How does a small protein hold on to a surface where greasy and charged groups sit side by side? The site considered here mixes leucine, proline, isoleucine and phenylalanine with lysine, aspartate and glutamate, so a binder must cover nonpolar atoms without stranding polar ones. It belongs to a nicotinamide-nucleotide amidohydrolase family protein from Chitinophagaceae, and the sequence may represent just one domain.

Target: MLFENKANTIRALLAARHETIAVAESVTAGYVQAILSSAEEASFFFQGGITTYNLGQKCKHLHIDPIEAEFSNCVSAKVALQMSIGVQKLFMSDYGIAITGYAAPLPEKGIHDIFAYVAATYKGEVLTLEKINSSAGAAPAVQVDYAEQVLRILEGCLERS

Starting minibinder, 63 residues: MKRRFPEDDEDEEEEVEVLKEALAEKGYKVSAEILKKLYKYFYIADLTNDEMIELIVLQRGLR

Folding the sequences together gives this model.
Amino acid sequence: MLFENKANTIRALLAARHETIAVAESVTAGYVQAILSSAEEASFFFQGGITTYNLGQKCKHLHIDPIEAEFSNCVSAKVALQMSIGVQKLFMSDYGIAITGYAAPLPEKGIHDIFAYVAATYKGEVLTLEKINSSAGAAPAVQVDYAEQVLRILEGCLERS
Amino acid sequence: MKRRFPEDDEDEEEEVEVLKEALAEKGYKVSAEILKKLYKYFYIADLTNDEMIELIVLQRGLR
């Protein structure tokens, strides 16, 4: 499985804490969730996740600020943070991690270089809030690259905790 | 929960103005242009005007 070694590393770090995580995705469309689920005995640490692919669904299920989301086309540090907190509450997990961003240019909104925001939270408190980029080319390769970066960020958060 | 589908721009404009006034009463000034965009998302996601107001108050009232 893609990035299986990273998923098992995250499993080990969370199992040592007896704690759980939930994942909120947009641009990565379930790639992070699928990778985490590939870890050995994933149900012990992985509570689940959700892919909310537009403003309305982010508001309905993750309770983000609809005005901030509209101004940012759902791509901002604040939206990522709210998605992470929202998914924590939705799945009653100890940790949340979220990503929102662009896998392809959107020239009509002035987006010529792609980027995403990643947020990780612990019991409602911010652990990290990062802007990431990708040079992986086509959108499917960008989604995979973003998912790898999310796992790397999460591992770093868990190692520093 | 059932929603009346917008039949034309006049029905949408009326509902947007109701939402705008409700938010203004709570101290939140939001343009009709923005609310019109949000309304369409909320409508298809089966969110009510009250739920939209609650989200705005929740997320912005904590500042």

All structures and outcomes below are predictions from modelling, and none has been checked in the laboratory.

The binder meets the target mainly with its second and third helices and the neighboring loops. Each mutant is built from, and compared with, the parent sequence, meaning the best design up to that point. Substitutions always refer to the binder.

## Mutant 1: positions 45, 47 and 60

What does A45->F + L47->Y + R60->K do?

It underperforms the parent sequence in silico. In the parent, A45 at the end of helix 2 rests against target G56, loop residue L47 touches target C59 and K60, and R60 in helix 3 forms a salt bridge with target D65. The rings demand more room, and lysine keeps the charge but lacks arginine's broad hydrogen-bonding group. The mutant has no reliable modelled placement, so these possible costs cannot be separated. The parent stays.

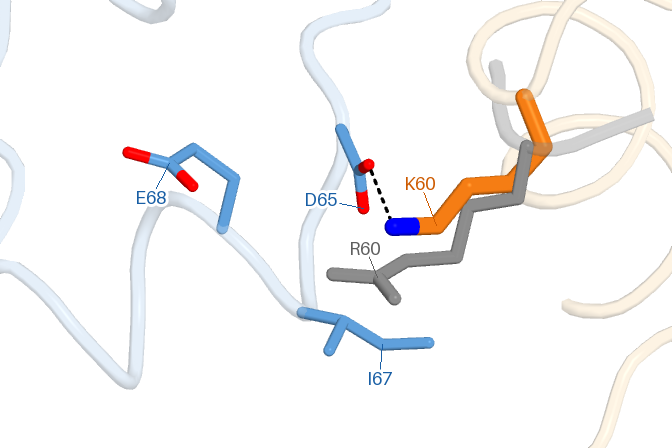
R60->K near target D65, I67 and E68, with the old side chain in gray, the new one in orange and target residues in blue. Throughout, dashed lines are the polar contacts of just the one model drawn; the text goes by what most predictions agree on, which may be fewer bonds.

## Mutant 2: position 38

How does L38->E fare?

This mutant underperforms by a wide margin in silico and is dropped. The binder's L38, in helix 2, lies against target L55, P66 and E70. Glutamate would bring a charge onto nonpolar surface and next to another acid, which probably explains why no dependable binding arrangement is predicted.

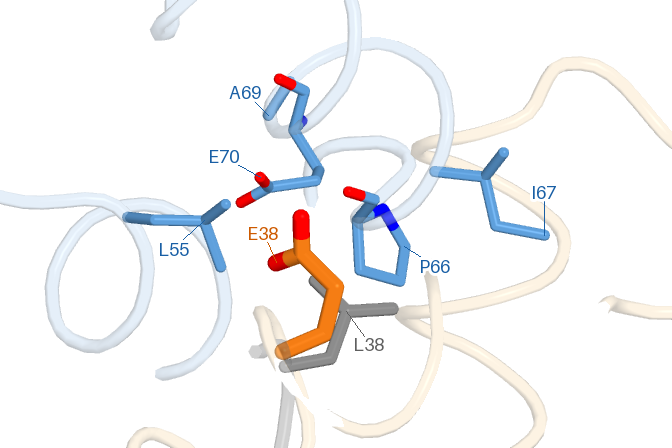
L38->E, overlaid on the earlier design's pose, near target L55, P66 and E70.

## Mutant 3: positions 42, 55, 59 and 60

What follows from F42->L + L55->M + Q59->F + R60->P?

In silico it underperforms, and the parent is kept. The binder's F42 and L55 both cover target C59 and P66, while its Q59 hydrogen-bonds to target Q82 and the backbone of target H63. Phenylalanine's side chain cannot make those bonds, and proline removes the R60 salt bridge and may distort helix 3. With the mutant's position uncertain, no single substitution can be blamed.

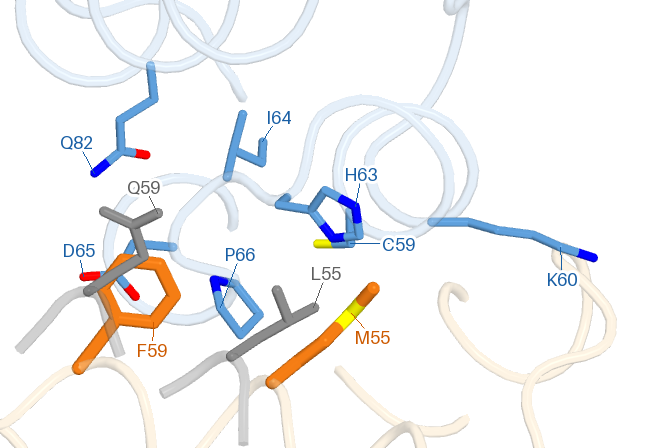
Q59->F + L55->M near target C59, H63, D65, P66 and Q82.

## Mutant 4: position 45

What happens with A45->Q alone?

The mutant underperforms in silico and is set aside. Alanine's methyl group sits against target G56, where the absence of a side chain lets a helix approach closely. Glutamine may be too long or too polar for that gap, although the model offers no trustworthy complex to confirm this.

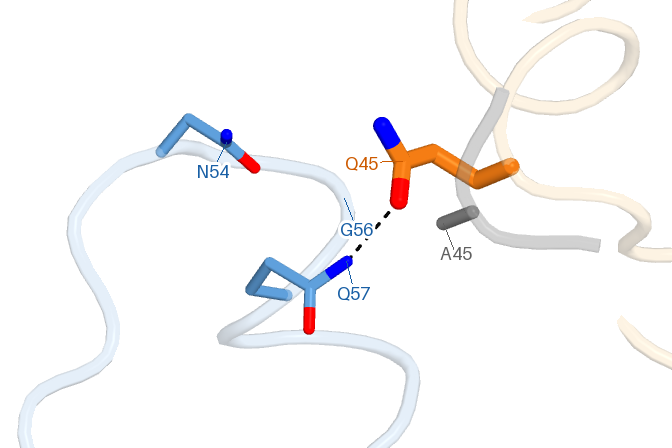
A45->Q near target N54, G56 and Q57.

## Mutant 5: positions 41, 45, 55 and 60

Where does Y41->D + A45->E + L55->F + R60->G lead?

It underperforms heavily in silico, leaving the parent in place. The binder's Y41, in helix 2, normally leans on target N54 and L55. Acids now replace both that ring and the compact A45, the binder's L55 grows bulkier, and glycine gives up the salt bridge to target D65. Any of these could contribute, and the mutant finds no convincing docked position.

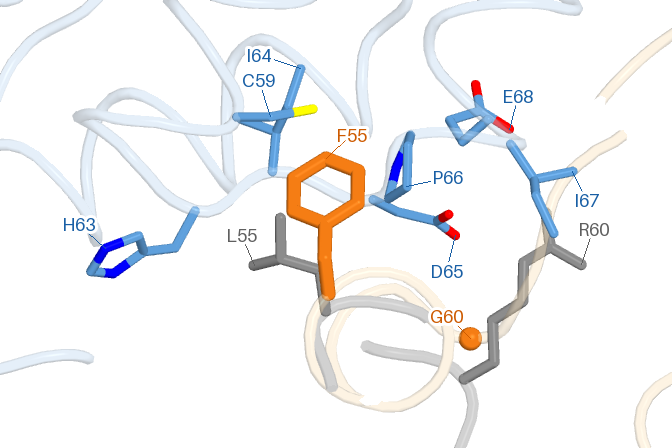
L55->F + R60->G, overlaid on the earlier design's pose, near target C59, H63, D65, P66 and I67.

## Mutant 6: position 34

What is the effect of I34->Y?

Tyrosine underperforms isoleucine in silico, so I34 remains. This helix 2 residue touches target F71. Pairing aromatic rings can be favorable, but a rigid ring needs the right space and angle. The prediction leaves the complex unresolved, so poor fit is only a plausible explanation.

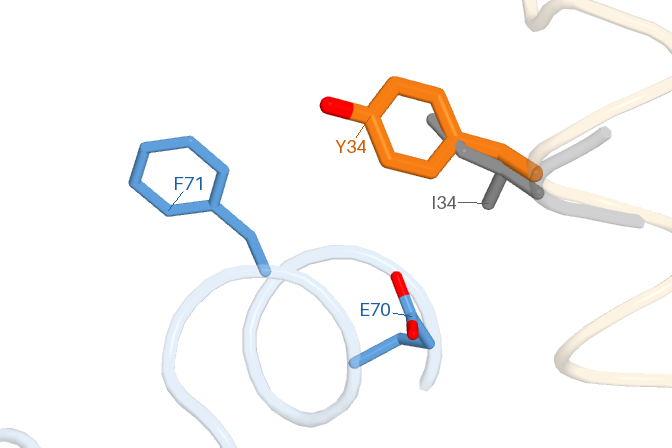
I34->Y near target E70 and F71.

## Mutant 7: positions 56, 59 and 60

How does I56->V + Q59->L + R60->K compare?

It falls far short of the parent, underperforming in silico, and is discarded. Valine shortens the side chain with which helix 3 meets target P66 and I67. Leucine cannot reproduce the hydrogen bonds of the binder's Q59, and lysine alters the group facing target D65. Small losses may add up, but there is no credible pose in which to trace them.

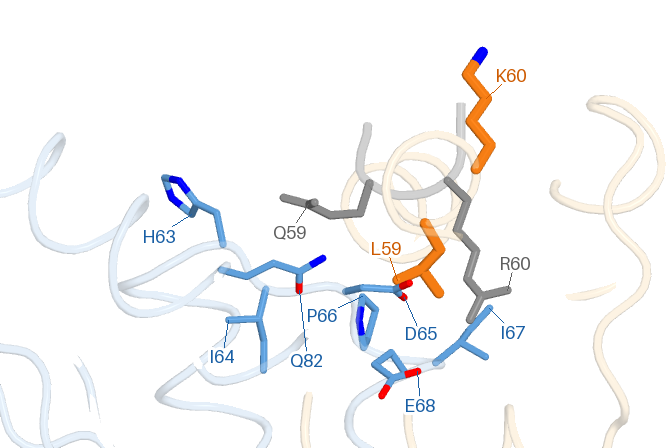
Q59->L + R60->K, overlaid on the earlier design's pose, near target H63, D65, I67 and Q82.

## Mutant 8: position 59

What does Q59->H change?

The mutant outperforms the parent in silico and replaces it. Histidine keeps the hydrogen bond to the backbone of target H63, trades the bond to Q82 for one to the backbone of D65, and lies against I64, D65 and Q82. A compact ring with polar nitrogens seems well suited to this target loop, covering it while pairing with its exposed backbone.

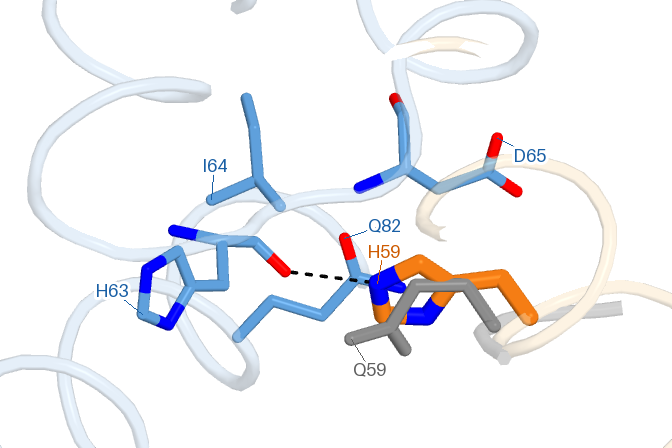
Q59->H near target H63, I64, D65 and Q82.

## Mutant 9: position 47

What comes of L47->F?

Phenylalanine outperforms leucine in silico and is carried forward. It touches the same target residues, C59 and K60, but its flat face may cover the cysteine and lysine's hydrocarbon stem better. Elsewhere, the binder's E51 gains a salt bridge with target K60, and H59 adds a hydrogen bond to the backbone of target I64 while leaving Q82. The benefit may therefore come partly from how the neighbors settle.

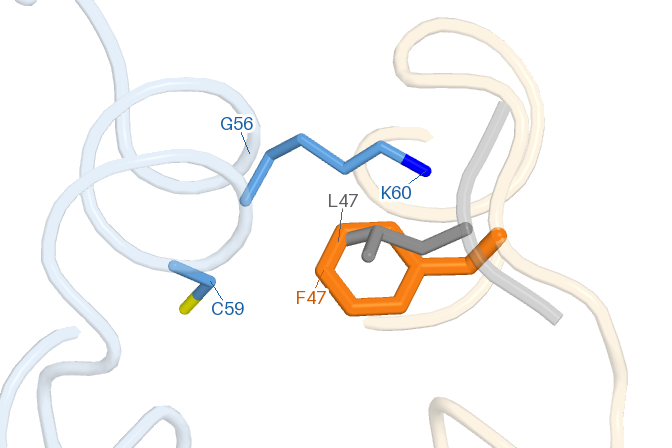
L47->F near target G56, C59 and K60.

## Mutant 10: positions 12, 23 and 34

How does E12->F + L23->I + I34->M perform?

Together they outperform the parent in silico, and all three are adopted. Positions 12 and 23, in helix 1, make no lasting target contact before or after. M34 reaches target I67 and E70 as well as F71, suggesting that a flexible chain follows this surface better than the tyrosine tried earlier. The binder's R63 also gains a salt bridge with target D65, while Y41 loses touch with target N54. Methionine is a likely contributor, but it is not tested alone.

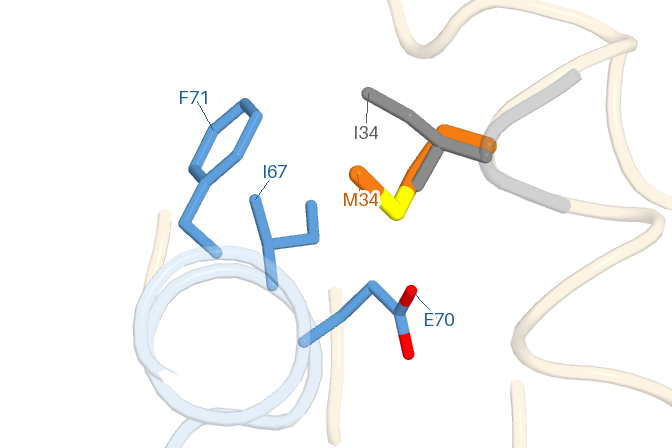
I34->M near target I67, E70 and F71.

## Mutant 11: positions 8, 11, 22 and 63

What results from D8->S + D11->G + A22->G + R63->Q?

This set outperforms in silico and becomes the parent sequence. Only position 63, at the binder's C-terminus, meets the target consistently. Arginine there pairs with target D65 but also sits near the positive target K78, whereas glutamine merely grazes D65. Relief of repulsion may outweigh the lost salt bridge, though the substitutions in the opening loop and helix 1 could also matter.

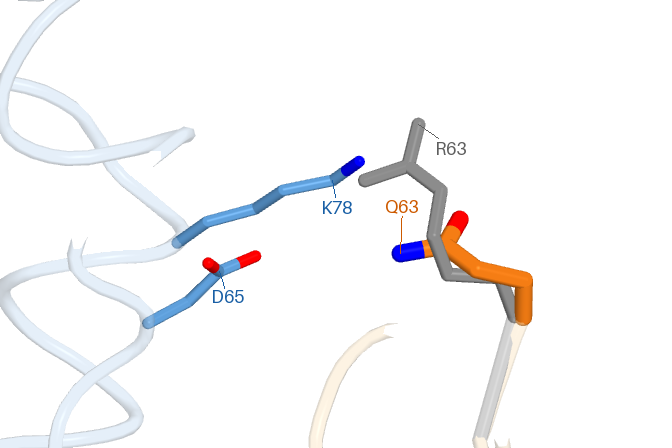
R63->Q near target D65 and K78.

## Mutant 12: position 47

What does F47->E do?

Glutamate underperforms in silico, so F47 stays. Although an acid might seem a natural partner for target K60, E47 touches it without forming a salt bridge and loses target C59. The binder also gives up D46's backbone hydrogen bond and E51's salt bridge to K60, along with H59's bond to target I64. A regained contact between its I56 and target P66 does not make up the difference. Nonpolar cover here appears to support the surrounding polar bonds.

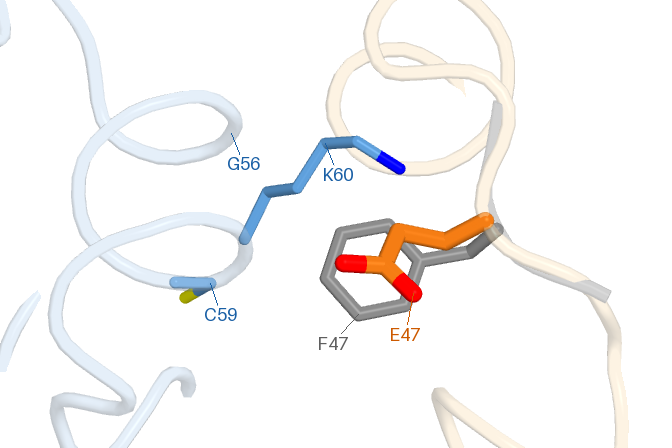
F47->E near target G56, C59 and K60.

## Mutant 13: positions 30, 59 and 60

How does V30->S + H59->R + R60->M turn out?

It underperforms sharply in silico and is not retained. Serine loses the contact that loop residue V30 makes with target I67. R59 keeps the hydrogen bond to the backbone of target H63 and touches Q82, but loses the bonds to I64 and D65. M60 cannot form a salt bridge with D65 and only brushes I67. The losses cluster on one stretch of the target, though their individual weights are unknown.

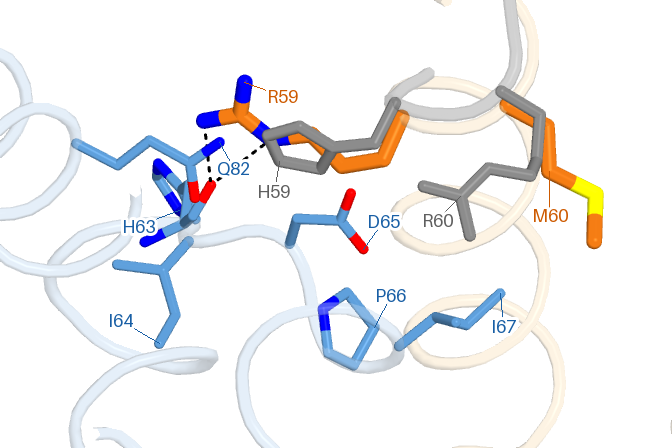
H59->R + R60->M near target H63, I64, D65, I67 and Q82.

## Mutant 14: positions 45, 47, 51 and 55

What is the outcome of A45->F + F47->W + E51->Y + L55->I?

The mutant greatly underperforms in silico, and the parent stands. W47 and I55 keep their predecessors' target partners, F45 adds target Q57, and Y51 exchanges the salt bridge with target K60 for a hydrogen bond to target H63. Meanwhile, the binder's F42 leaves target C59, and D46 loses its backbone bond to K60. The larger rings may crowd this region, so that new contacts come at the expense of established ones.

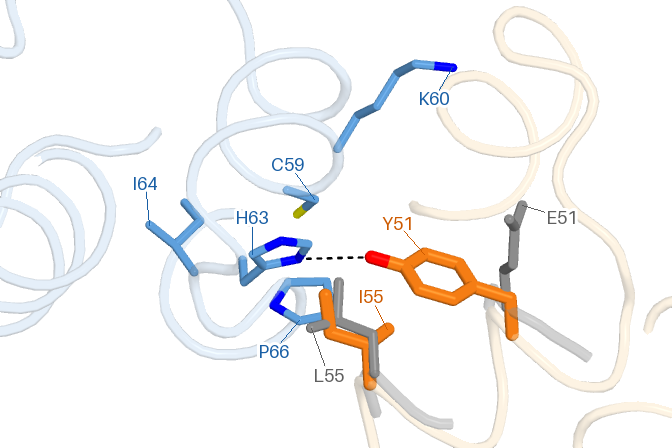
L55->I + E51->Y near target C59, K60, H63 and P66.

## Mutant 15: positions 41, 45, 51 and 55

What about Y41->F + A45->G + E51->L + L55->Y?

Here the mutant underperforms severely in silico and is left behind. The binder loses Y41's hydroxyl, the methyl group facing target G56 and the charge that pairs with target K60. Tyrosine must also fit where leucine meets target C59, H63 and P66. No well-defined complex emerges, so the cause remains open.

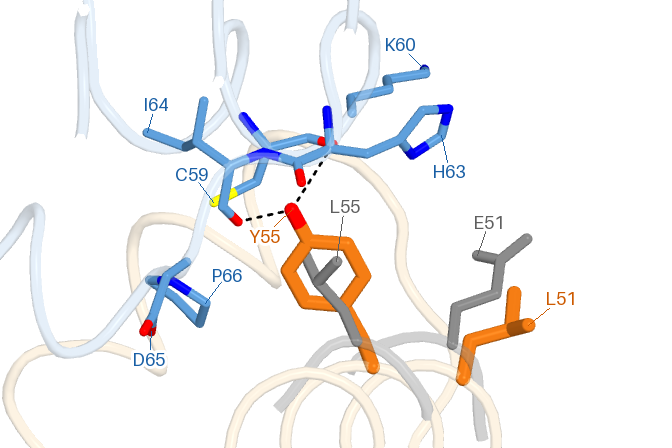
L55->Y + E51->L near target C59, K60, H63 and P66.

## Mutant 16: positions 6, 26, 44 and 58

What does P6->S + K26->E + I44->E + L58->Y bring?

It outperforms the parent in silico, and all four substitutions are kept. These positions, spread over the opening loop and all three helices, have no persistent target contact in either design. Contacts therefore do not explain the gain, which might reflect the binder's own folding or charge.

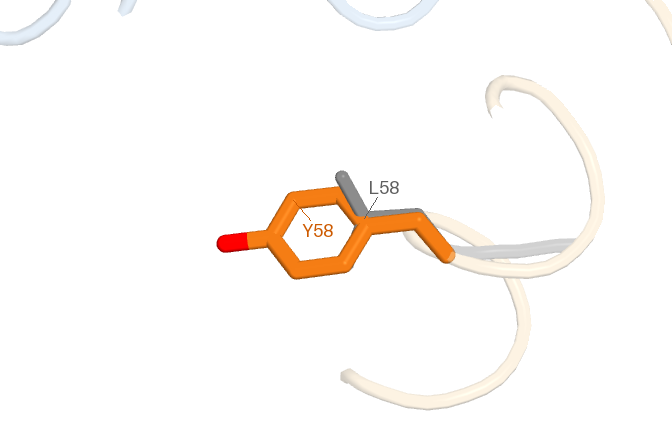
L58->Y, with no target residue close enough to be drawn.

## What the predictions favor

Mutant 16 is the best design overall and far outperforms the starting sequence in silico, with a confidently predicted interface. It accumulates the substitutions of mutants 8, 9, 10, 11 and 16.

Final sequence: MKRRFSESDEGFEEEVEVLKEGIAEEGYKVSAEMLKKLYKYFYEADFTNDEMIELIVYHRGLQ

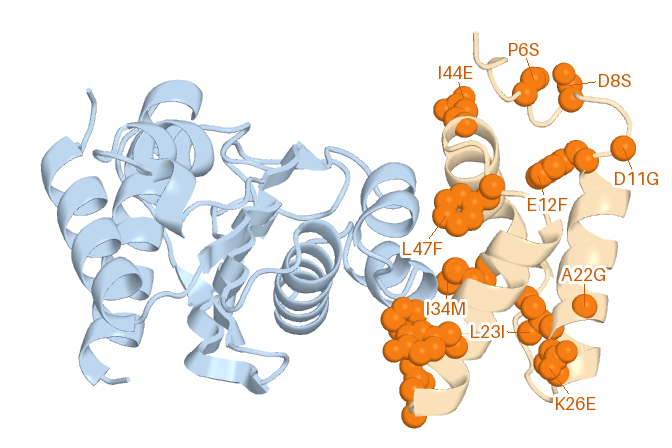
The whole final complex, with the target in pale blue, the binder in pale orange and side chains that differ from the start as orange spheres.

The predictions favor a nonpolar center, with the binder's L38, Y41, F42 and L55 covering the patch around target L55, C59 and P66. Beside it, V30 and a flexible M34 meet target I67, with M34 also reaching F71. Alanine suits position 45 against target G56, and phenylalanine suits position 47 over target C59 and K60.

Around this center they favor well-placed polar groups. The binder's H59 bonds to the target backbone from H63 to D65, while its E51 and the backbone of D46 hold target K60. R60 pairs with target D65, as does the neutral Q63, which hydrogen-bonds to it in the final model. The case for keeping positions 30, 41, 42, 51, 55 and 60, and for choosing M34 and Q63, rests on contacts and combined substitutions alone.

The clearest things to avoid are glutamate at 38 or 47, tyrosine at 34 and glutamine at 45, each unfavorable on its own in the predictions. More tentatively, they argue against clustering large rings around target K60 and placing a positive charge near target K78.